# Fitting a helical minibinder to a Streptomyces regulatory protein

The site on this Streptomyces regulatory protein poses a problem of mixed chemistry. Its helices present aliphatic and aromatic side chains beside a glutamine and an arginine, and a neighbouring loop offers backbone groups. A binder has to cover nonpolar surface without leaving buried polar atoms short of partners.

Target sequence: MTARERRALLDRRPAVTSWRRLLEAARREYSVSTESFEAQFESVFRESLHRLIGFLITAGARRVDAEDAVQMAFVELAHAWDSVTHPVAWVRRVSFRMWTKITARNHLYDLHDDLPESPQSNSSNDLVEKSQVVLFLRRLPPLQQTVMAFAYDGCSPLETAEATGMSTVNVRQNLHRARANLARILTAEGIC

Starting minibinder, 64 residues: SIKETMRKLLDKLFLYLLISDPDEAFKNFYKQFKKVYESSSEEDRKDLDEFEKFVKEMEKKMKQ

Structure prediction before any mutation:
Amino acid sequence: MTARERRALLDRRPAVTSWRRLLEAARREYSVSTESFEAQFESVFRESLHRLIGFLITAGARRVDAEDAVQMAFVELAHAWDSVTHPVAWVRRVSFRMWTKITARNHLYDLHDDLPESPQSNSSNDLVEKSQVVLFLRRLPPLQQTVMAFAYDGCSPLETAEATGMSTVNVRQNLHRARANLARILTAEGIC
Amino acid sequence: SIKETMRKLLDKLFLYLLISDPDEAFKNFYKQFKKVYESSSEEDRKDLDEFEKFVKEMEKKMKQ
């Protein structure tokens, strides 16, 4: 069964609300010993879920978009499992790319969309205080926020370049600028 | 709450680590920690002592 056929099958299913359904779908297609796969996949999910959502929020994502992007990345991991050697690094990269696609789509809808209700309620529900790190990083220009979010998550400039499509030189330049700008902001706030 | 205070201190440490080397970052953290410690109740200082121990362990691991 090709990857295109596999994706078409998953697209026909009801909206997936849980891990087990995603895993069961992938398992049914491959008909192999699935106990080790299920345990390893669940381990990666449990290890990475909240960290990846937090990572994307640090990079500038709304919580809902971060959750959607991470979920889509894990669906893709389930499809690609046999070919992925470093699943945690892989899902970080894929979740970032999924989020950039969601953000581009939402920008187009924001130009044309006046939601009549609920979104203000969701904005109220998003009043849960965010960390000071996230709040200060959001004050940086977008590329500076992006490279700093990767650095905060422990990524090297090379890993950041691979995920973002930037050159490593450009990543390092934006890191330098981001650190200088953040230091300036923290000094003005009396934190430094 | 003392837990929220400790969370804010930890956030400051990570901000310092983002903009400076570890030695400078921890120096700035301990300066802020000392101010909080001196203004805290004796009961809250018990929690802060454990928090400081945790931060010192983290500092030790980062310098290895």

All structures and binding changes here are computed, and none is measured in the lab. Each trial makes substitutions in the best binder so far, called the reference.

## 1. K12R and L15Y

Against the starting design, K12R with L15Y is at a large disadvantage in predicted binding. In the binder's first helix, Lys12 rests on target Ile191, and Leu15 sits among target Val133, Phe136, Leu182 and Leu186. The variant cannot be placed reliably. Tyrosine may be too bulky and polar for that pocket, but the two effects cannot be separated.

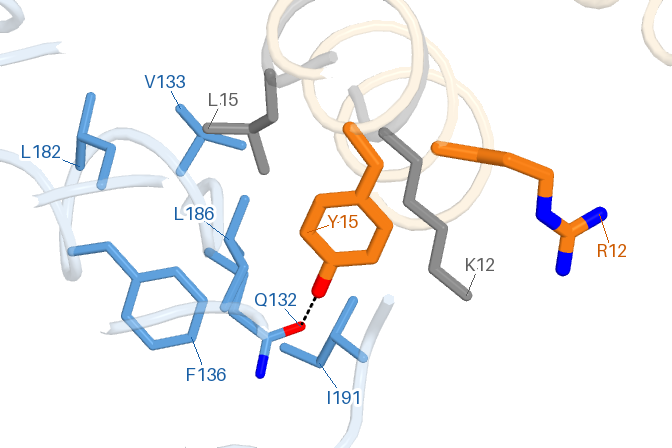
L15Y and K12R near target Val133, Phe136, Leu186 and Ile191, with old side chains gray, new ones orange and target residues blue. The close-ups each come from a single predicted structure, whose polar contacts are dashed; some don't hold up in repeat predictions, and the text doesn't count them.

## 2. L10Q and Y16L

L10Q with Y16L is likely an improvement. Binder position 10 makes no lasting target contact before or after. Tyr16 lies against target Ile191 and Cys192 and hydrogen-bonds to the Ile191 backbone. Leu16 keeps only the Ile191 packing, while binder Gln32 gains hydrogen bonds to the backbone of target Gly190 and Ile191. The smaller side chain may let Gln32 reach the loop, though neither substitution is tested alone. Both enter the reference.

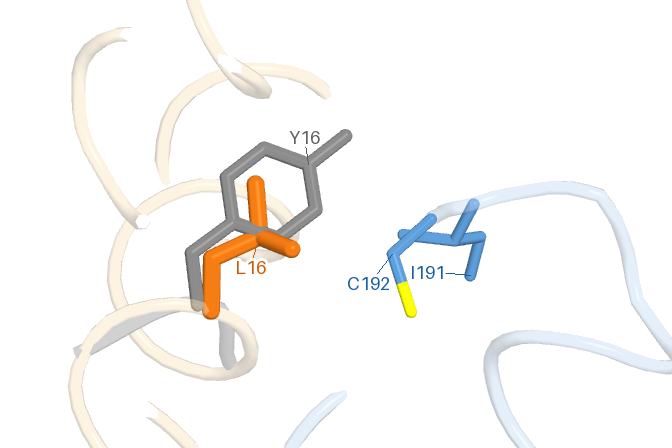
Y16L beside target Ile191 and Cys192.

## 3. D11T

Variant D11T is predicted to be strongly affinity-lowering. Binder Asp11 hydrogen-bonds to the backbone of target Gln132. Threonine still touches Gln132 but bonds to target Glu129 instead. The binder shifts, its Leu15 leaving target Gln132 and Leu182 and its Gln32 losing the bond to Gly190. The carboxylate plausibly holds the helix in register.

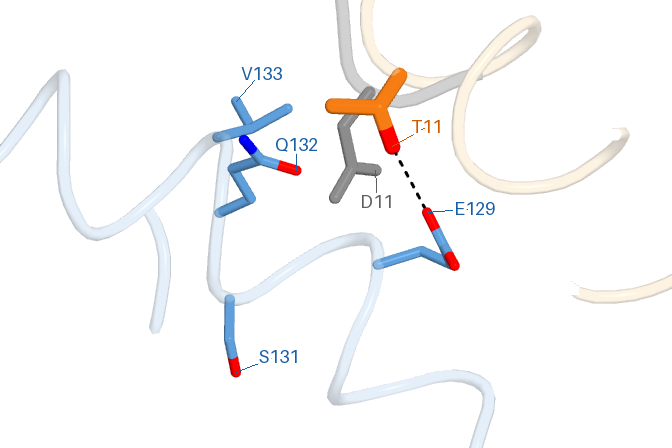
D11T with target Glu129, Ser131, Gln132 and Val133.

## 4. I19A

Carrying I19A, the binder is expected to bind far more weakly than the reference. Ile19 meets target Leu182, Ala183 and Leu186, and alanine's methyl falls short of Leu186. Binder Leu18 also loses target Leu182, and Gln32 loses its bonds to the target loop. Underfilling this patch appears to loosen the surrounding interface.

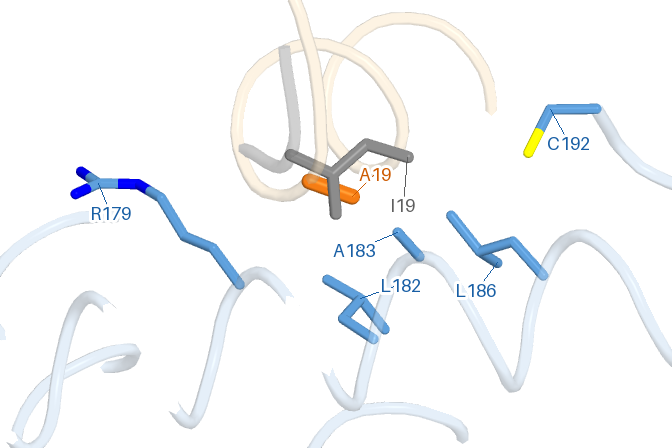
I19A facing target Leu182, Ala183 and Leu186.

## 5. I19W

Between I19W and the reference, predicted binding heavily favors the reference. Tryptophan keeps target Leu186 but trades Leu182 and Ala183 for Cys192. The binder moves, bringing its Glu4 to target Leu127 and its Arg7 to Val128 and Tyr152, while its Asp11 and Lys12 lose Gln132 and Ile191, respectively. Together with I19A, this suggests that position 19 needs a medium-sized side chain.

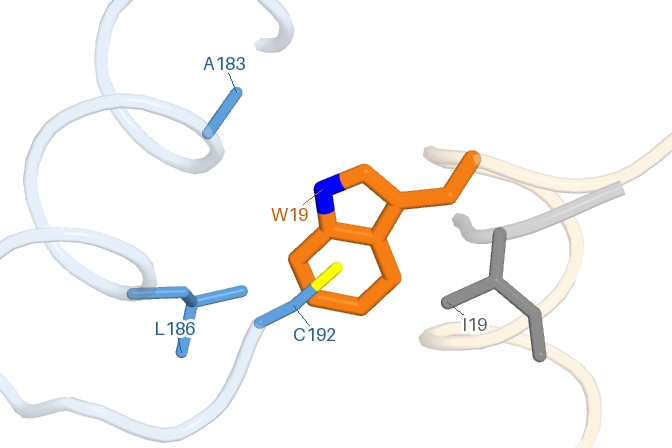
I19W near target Ala183, Leu186 and Cys192, with the old binder laid onto the new pose.

## 6. L15E

L15E is likely a major setback. In the reference, Leu15 is surrounded by target Gln132, Val133, Phe136, Leu182 and Leu186. With glutamate, no dependable bound arrangement emerges. The probable cause is the cost of stripping water from a charged group to bury it in a mostly nonpolar pocket.

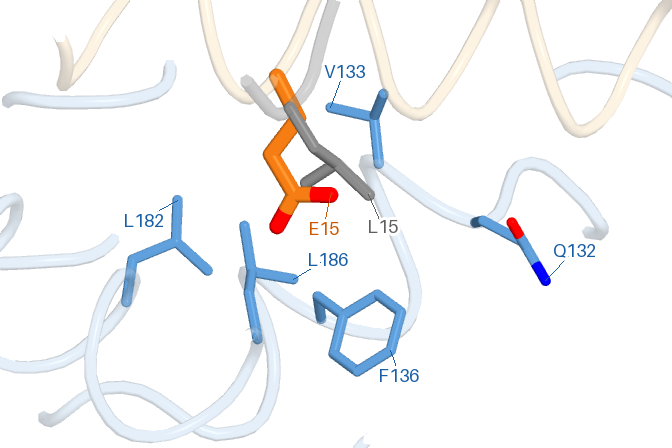
L15E among target Val133, Phe136, Leu182 and Leu186, with the variant laid onto the earlier design's pose.

## 7. F14A

Variant F14A is modelled as affinity-enhancing. Binder Phe14 leans on target Tyr152, whereas alanine only grazes Tyr152 and Val133. In exchange, the backbone of binder Lys8 gains a hydrogen bond to target Gln132, and Asp11 reaches target Val133. Removing the ring may let the helix settle more comfortably, so an aromatic contact is not always worth its space. F14A joins the reference.

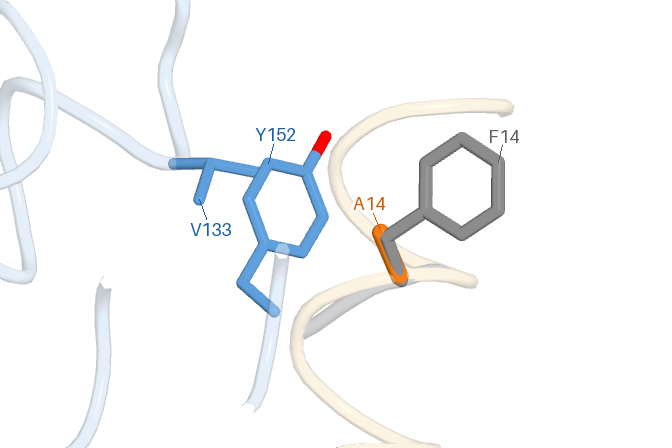
F14A beside target Val133 and Tyr152.

## 8. L18W

With L18W, the binder is severely impaired in computed binding. Leu18 contacts target Met148, Tyr152 and Leu182, and its backbone hydrogen-bonds to Arg179. Tryptophan adds target Leu137 and Ala151 but gives up Leu182 and Arg179. Binder Leu15 loses some packing, and Lys8 loses its hydrogen bond. The large indole seems to find room at its neighbours' expense.

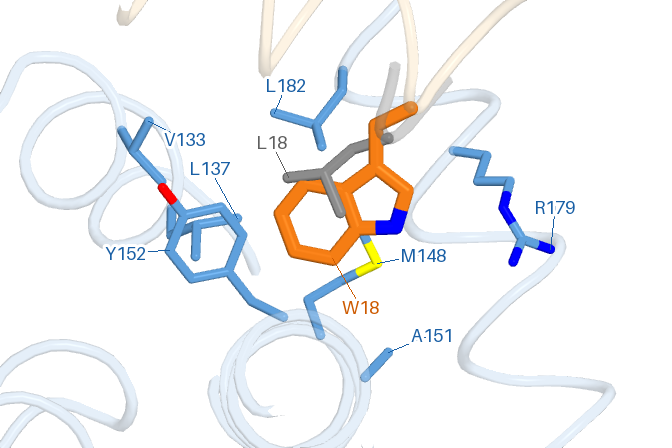
L18W among target Leu137, Met148, Ala151, Tyr152, Arg179 and Leu182.

## 9. L18I

Comparing L18I with the reference gives the reference a large predicted advantage. Isoleucine keeps the same target partners, Met148, Tyr152 and Leu182, as well as the backbone bond to Arg179, so the contacts do not explain the result. Branching closer to the backbone may suit this helical position less well.

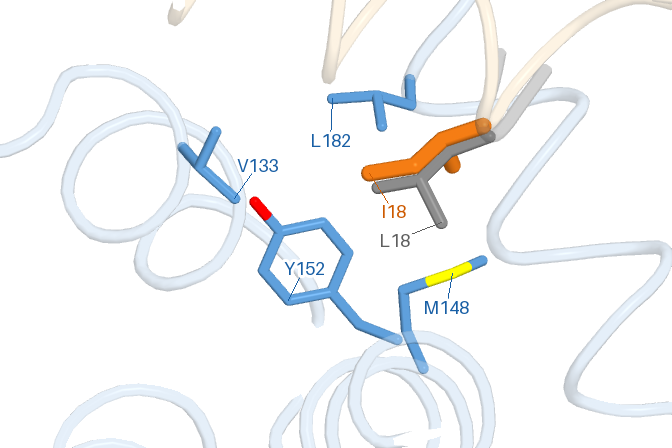
L18I with target Val133, Met148, Tyr152 and Leu182.

## 10. K12I and L16A

K12I with L16A is likely a setback. Binder Ile12 lies on target Ile191 as lysine does, but Ala16 loses leucine's hold on that residue. Although binder Asn28 gains a bond to the Ile191 backbone, the Lys8 bond disappears, and Leu18 and Ile19 part from target Leu182 and Leu186, respectively. Thinner packing against the loop may be responsible, but this trial alone cannot assign the loss.

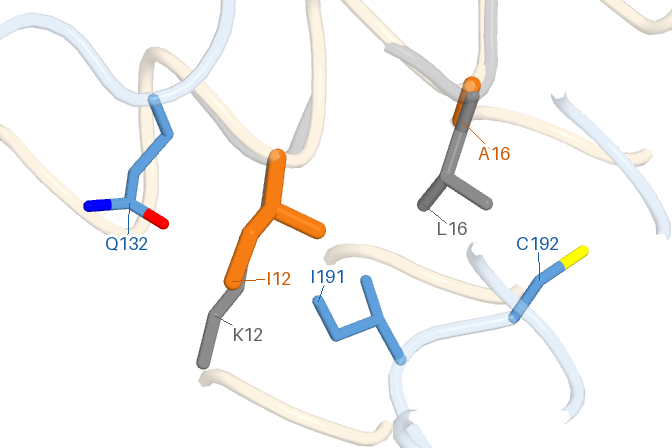
K12I and L16A near target Gln132, Ile191 and Cys192.

## 11. R7E and N28I

The variant with R7E and N28I is predicted to lower affinity. Binder Arg7 brushes target Leu127, while glutamate finds no stable partner. In the binder's second helix, Asn28 rests on target Cys192, while isoleucine only skims Ile191. The binder shifts and loses its Lys8 bond. Either the charge reversal or the loss of the amide could be responsible.

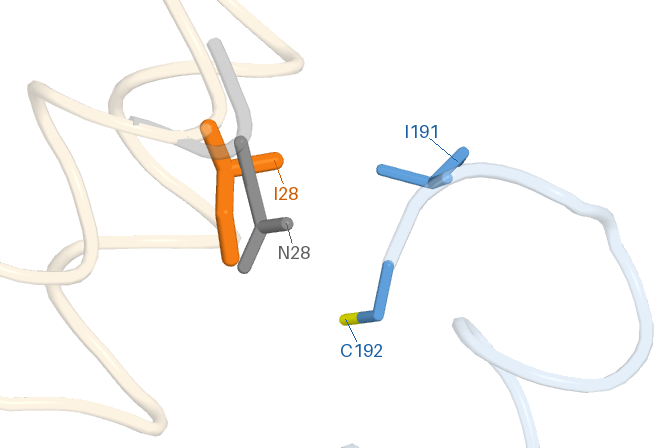
N28I beside target Ile191 and Cys192.

## 12. A14L and L18I

Carrying A14L and L18I, the binder is expected to bind far less well than the reference. Its Ala14 and Leu18 both border target Tyr152, and the variant has no trustworthy placement from which to read new contacts. L18I is already very unfavorable alone, so this says little about leucine at position 14.

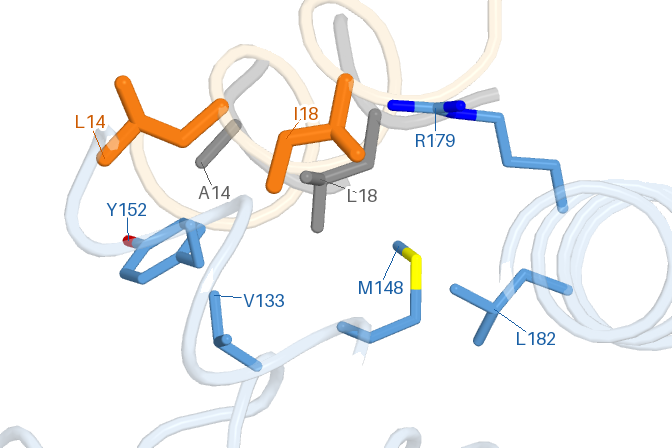
L18I and A14L near target Val133, Met148, Tyr152 and Leu182.

## 13. L15V and L16F

Set against the reference, L15V with L16F falls far behind in modelled binding. Phe16 extends from target Ile191 to Leu186 and Cys192, but Val15 retains only Val133 from leucine's target pocket. Binder Lys8, Asp11 and Leu18 also lose contacts. Valine is probably too short to fill the pocket, although phenylalanine may share the blame.

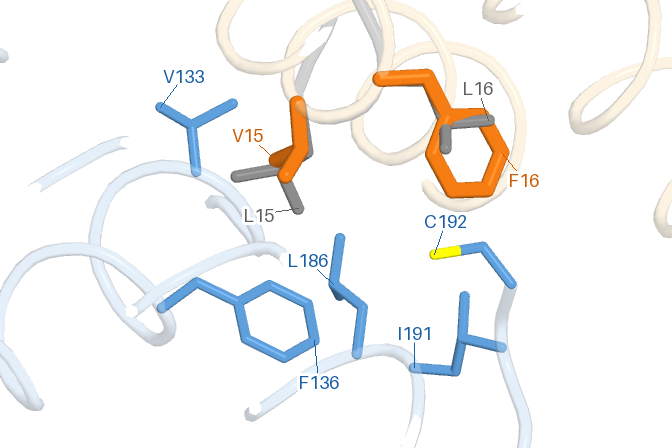
L15V and L16F near target Val133, Phe136, Leu186 and Ile191, with the old binder laid onto the new pose.

## 14. K12S and L16F

K12S with L16F is likely a step backward. Binder Phe16 keeps target Ile191 and adds Cys192, while Ser12 replaces lysine's packing against Ile191 with glancing contacts to it and Gln132. Losing lysine's hydrocarbon stretch may outweigh the ring's added contact, or the ring itself may fit poorly.

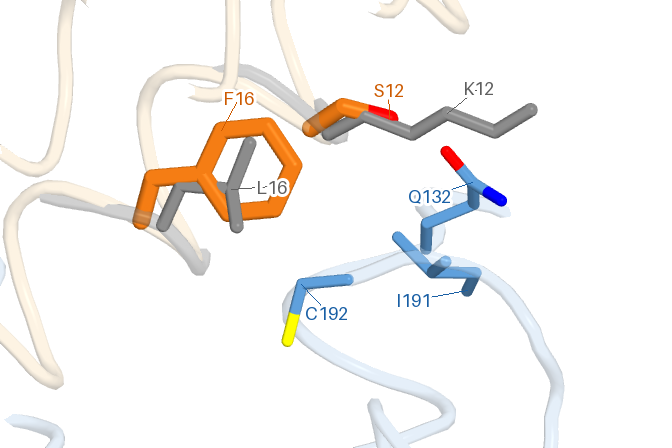
L16F and K12S with target Gln132, Ile191 and Cys192.

## 15. K12I

Variant K12I is computed to be affinity-enhancing. The contacts do not show why: Ile12 touches target Ile191 more lightly than lysine, binder Lys8 loses its bond to Gln132, and Leu18 loses target Leu182. Trial 10 starts from the same reference and differs only by L16A, so its loss now points to that alanine. K12I is carried forward.

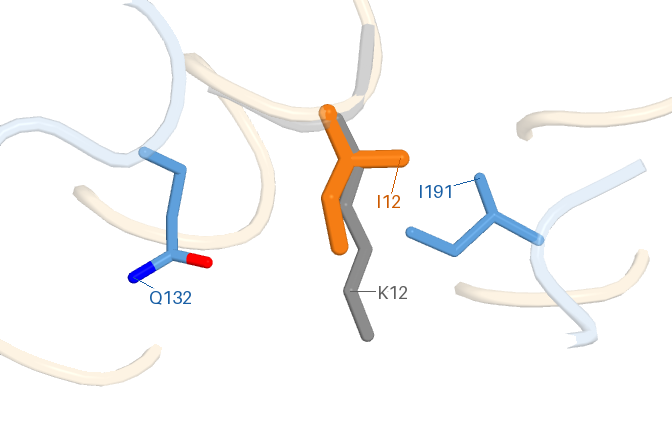
K12I beside target Gln132 and Ile191.

## 16. L18F

With L18F, predicted binding is impaired relative to the reference. Phenylalanine preserves leucine's contacts with target Met148 and Tyr152 and the backbone bond to Arg179, and it adds Ala151. Binder Leu15, however, loses target Gln132. Since tryptophan and isoleucine also fare worse, position 18 appears to depend on leucine's shape as well as its hydrophobicity.

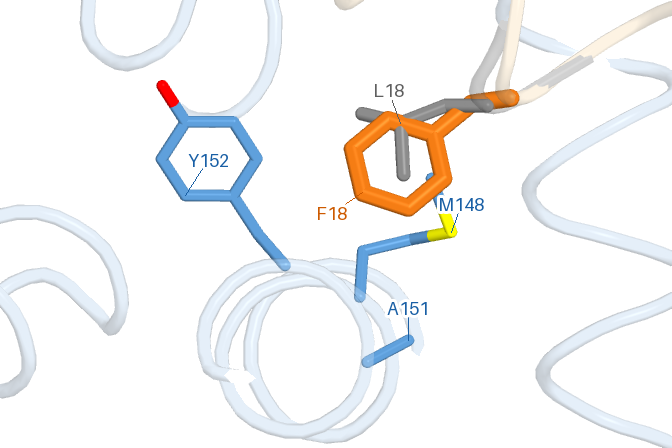
L18F facing target Met148, Ala151 and Tyr152.

## What this target wants from a binder

The best design, from trial 15, carries L10Q, K12I, F14A and Y16L. It has a confidently modelled interface and is predicted to bind far better than the start.

Final sequence: SIKETMRKLQDILALLLLISDPDEAFKNFYKQFKKVYESSSEEDRKDLDEFEKFVKEMEKKMKQ

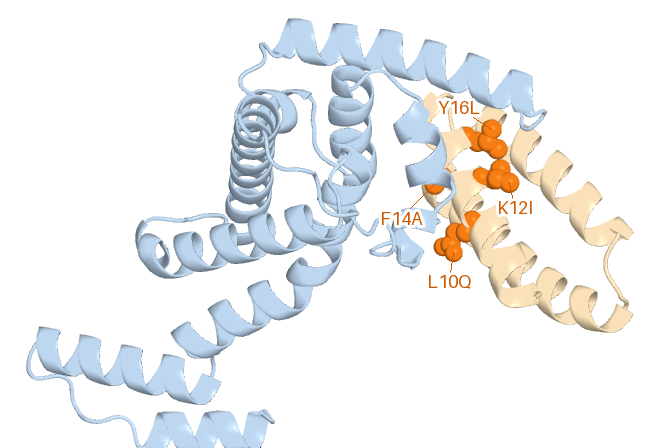
The final complex, with the target pale blue, the binder pale orange and side chains that differ from the start as orange spheres.

The predictions favor a core of medium-sized aliphatic side chains on the binder's first helix. Leu15 fills the pocket around target Val133 and Phe136, Leu18 meets target Met148 and Tyr152, and Ile19 covers target Leu182, Ala183 and Leu186. Polar groups flank this core and bond to the target backbone, Asp11 at Gln132 and Gln32 at Gly190 and Ile191. Binder Leu16 and Asn28 add packing against that loop. Nearby, the predictions prefer alanine to phenylalanine at binder position 14 and isoleucine to lysine at 12.

They argue against placing a negative charge at 15, shrinking 16 or 19 to alanine, putting aromatic rings at 18 or 19, or exchanging Asp11 for threonine. Even leucine's isomer is disfavored at 18, so similar chemistry is no assurance of a similar fit.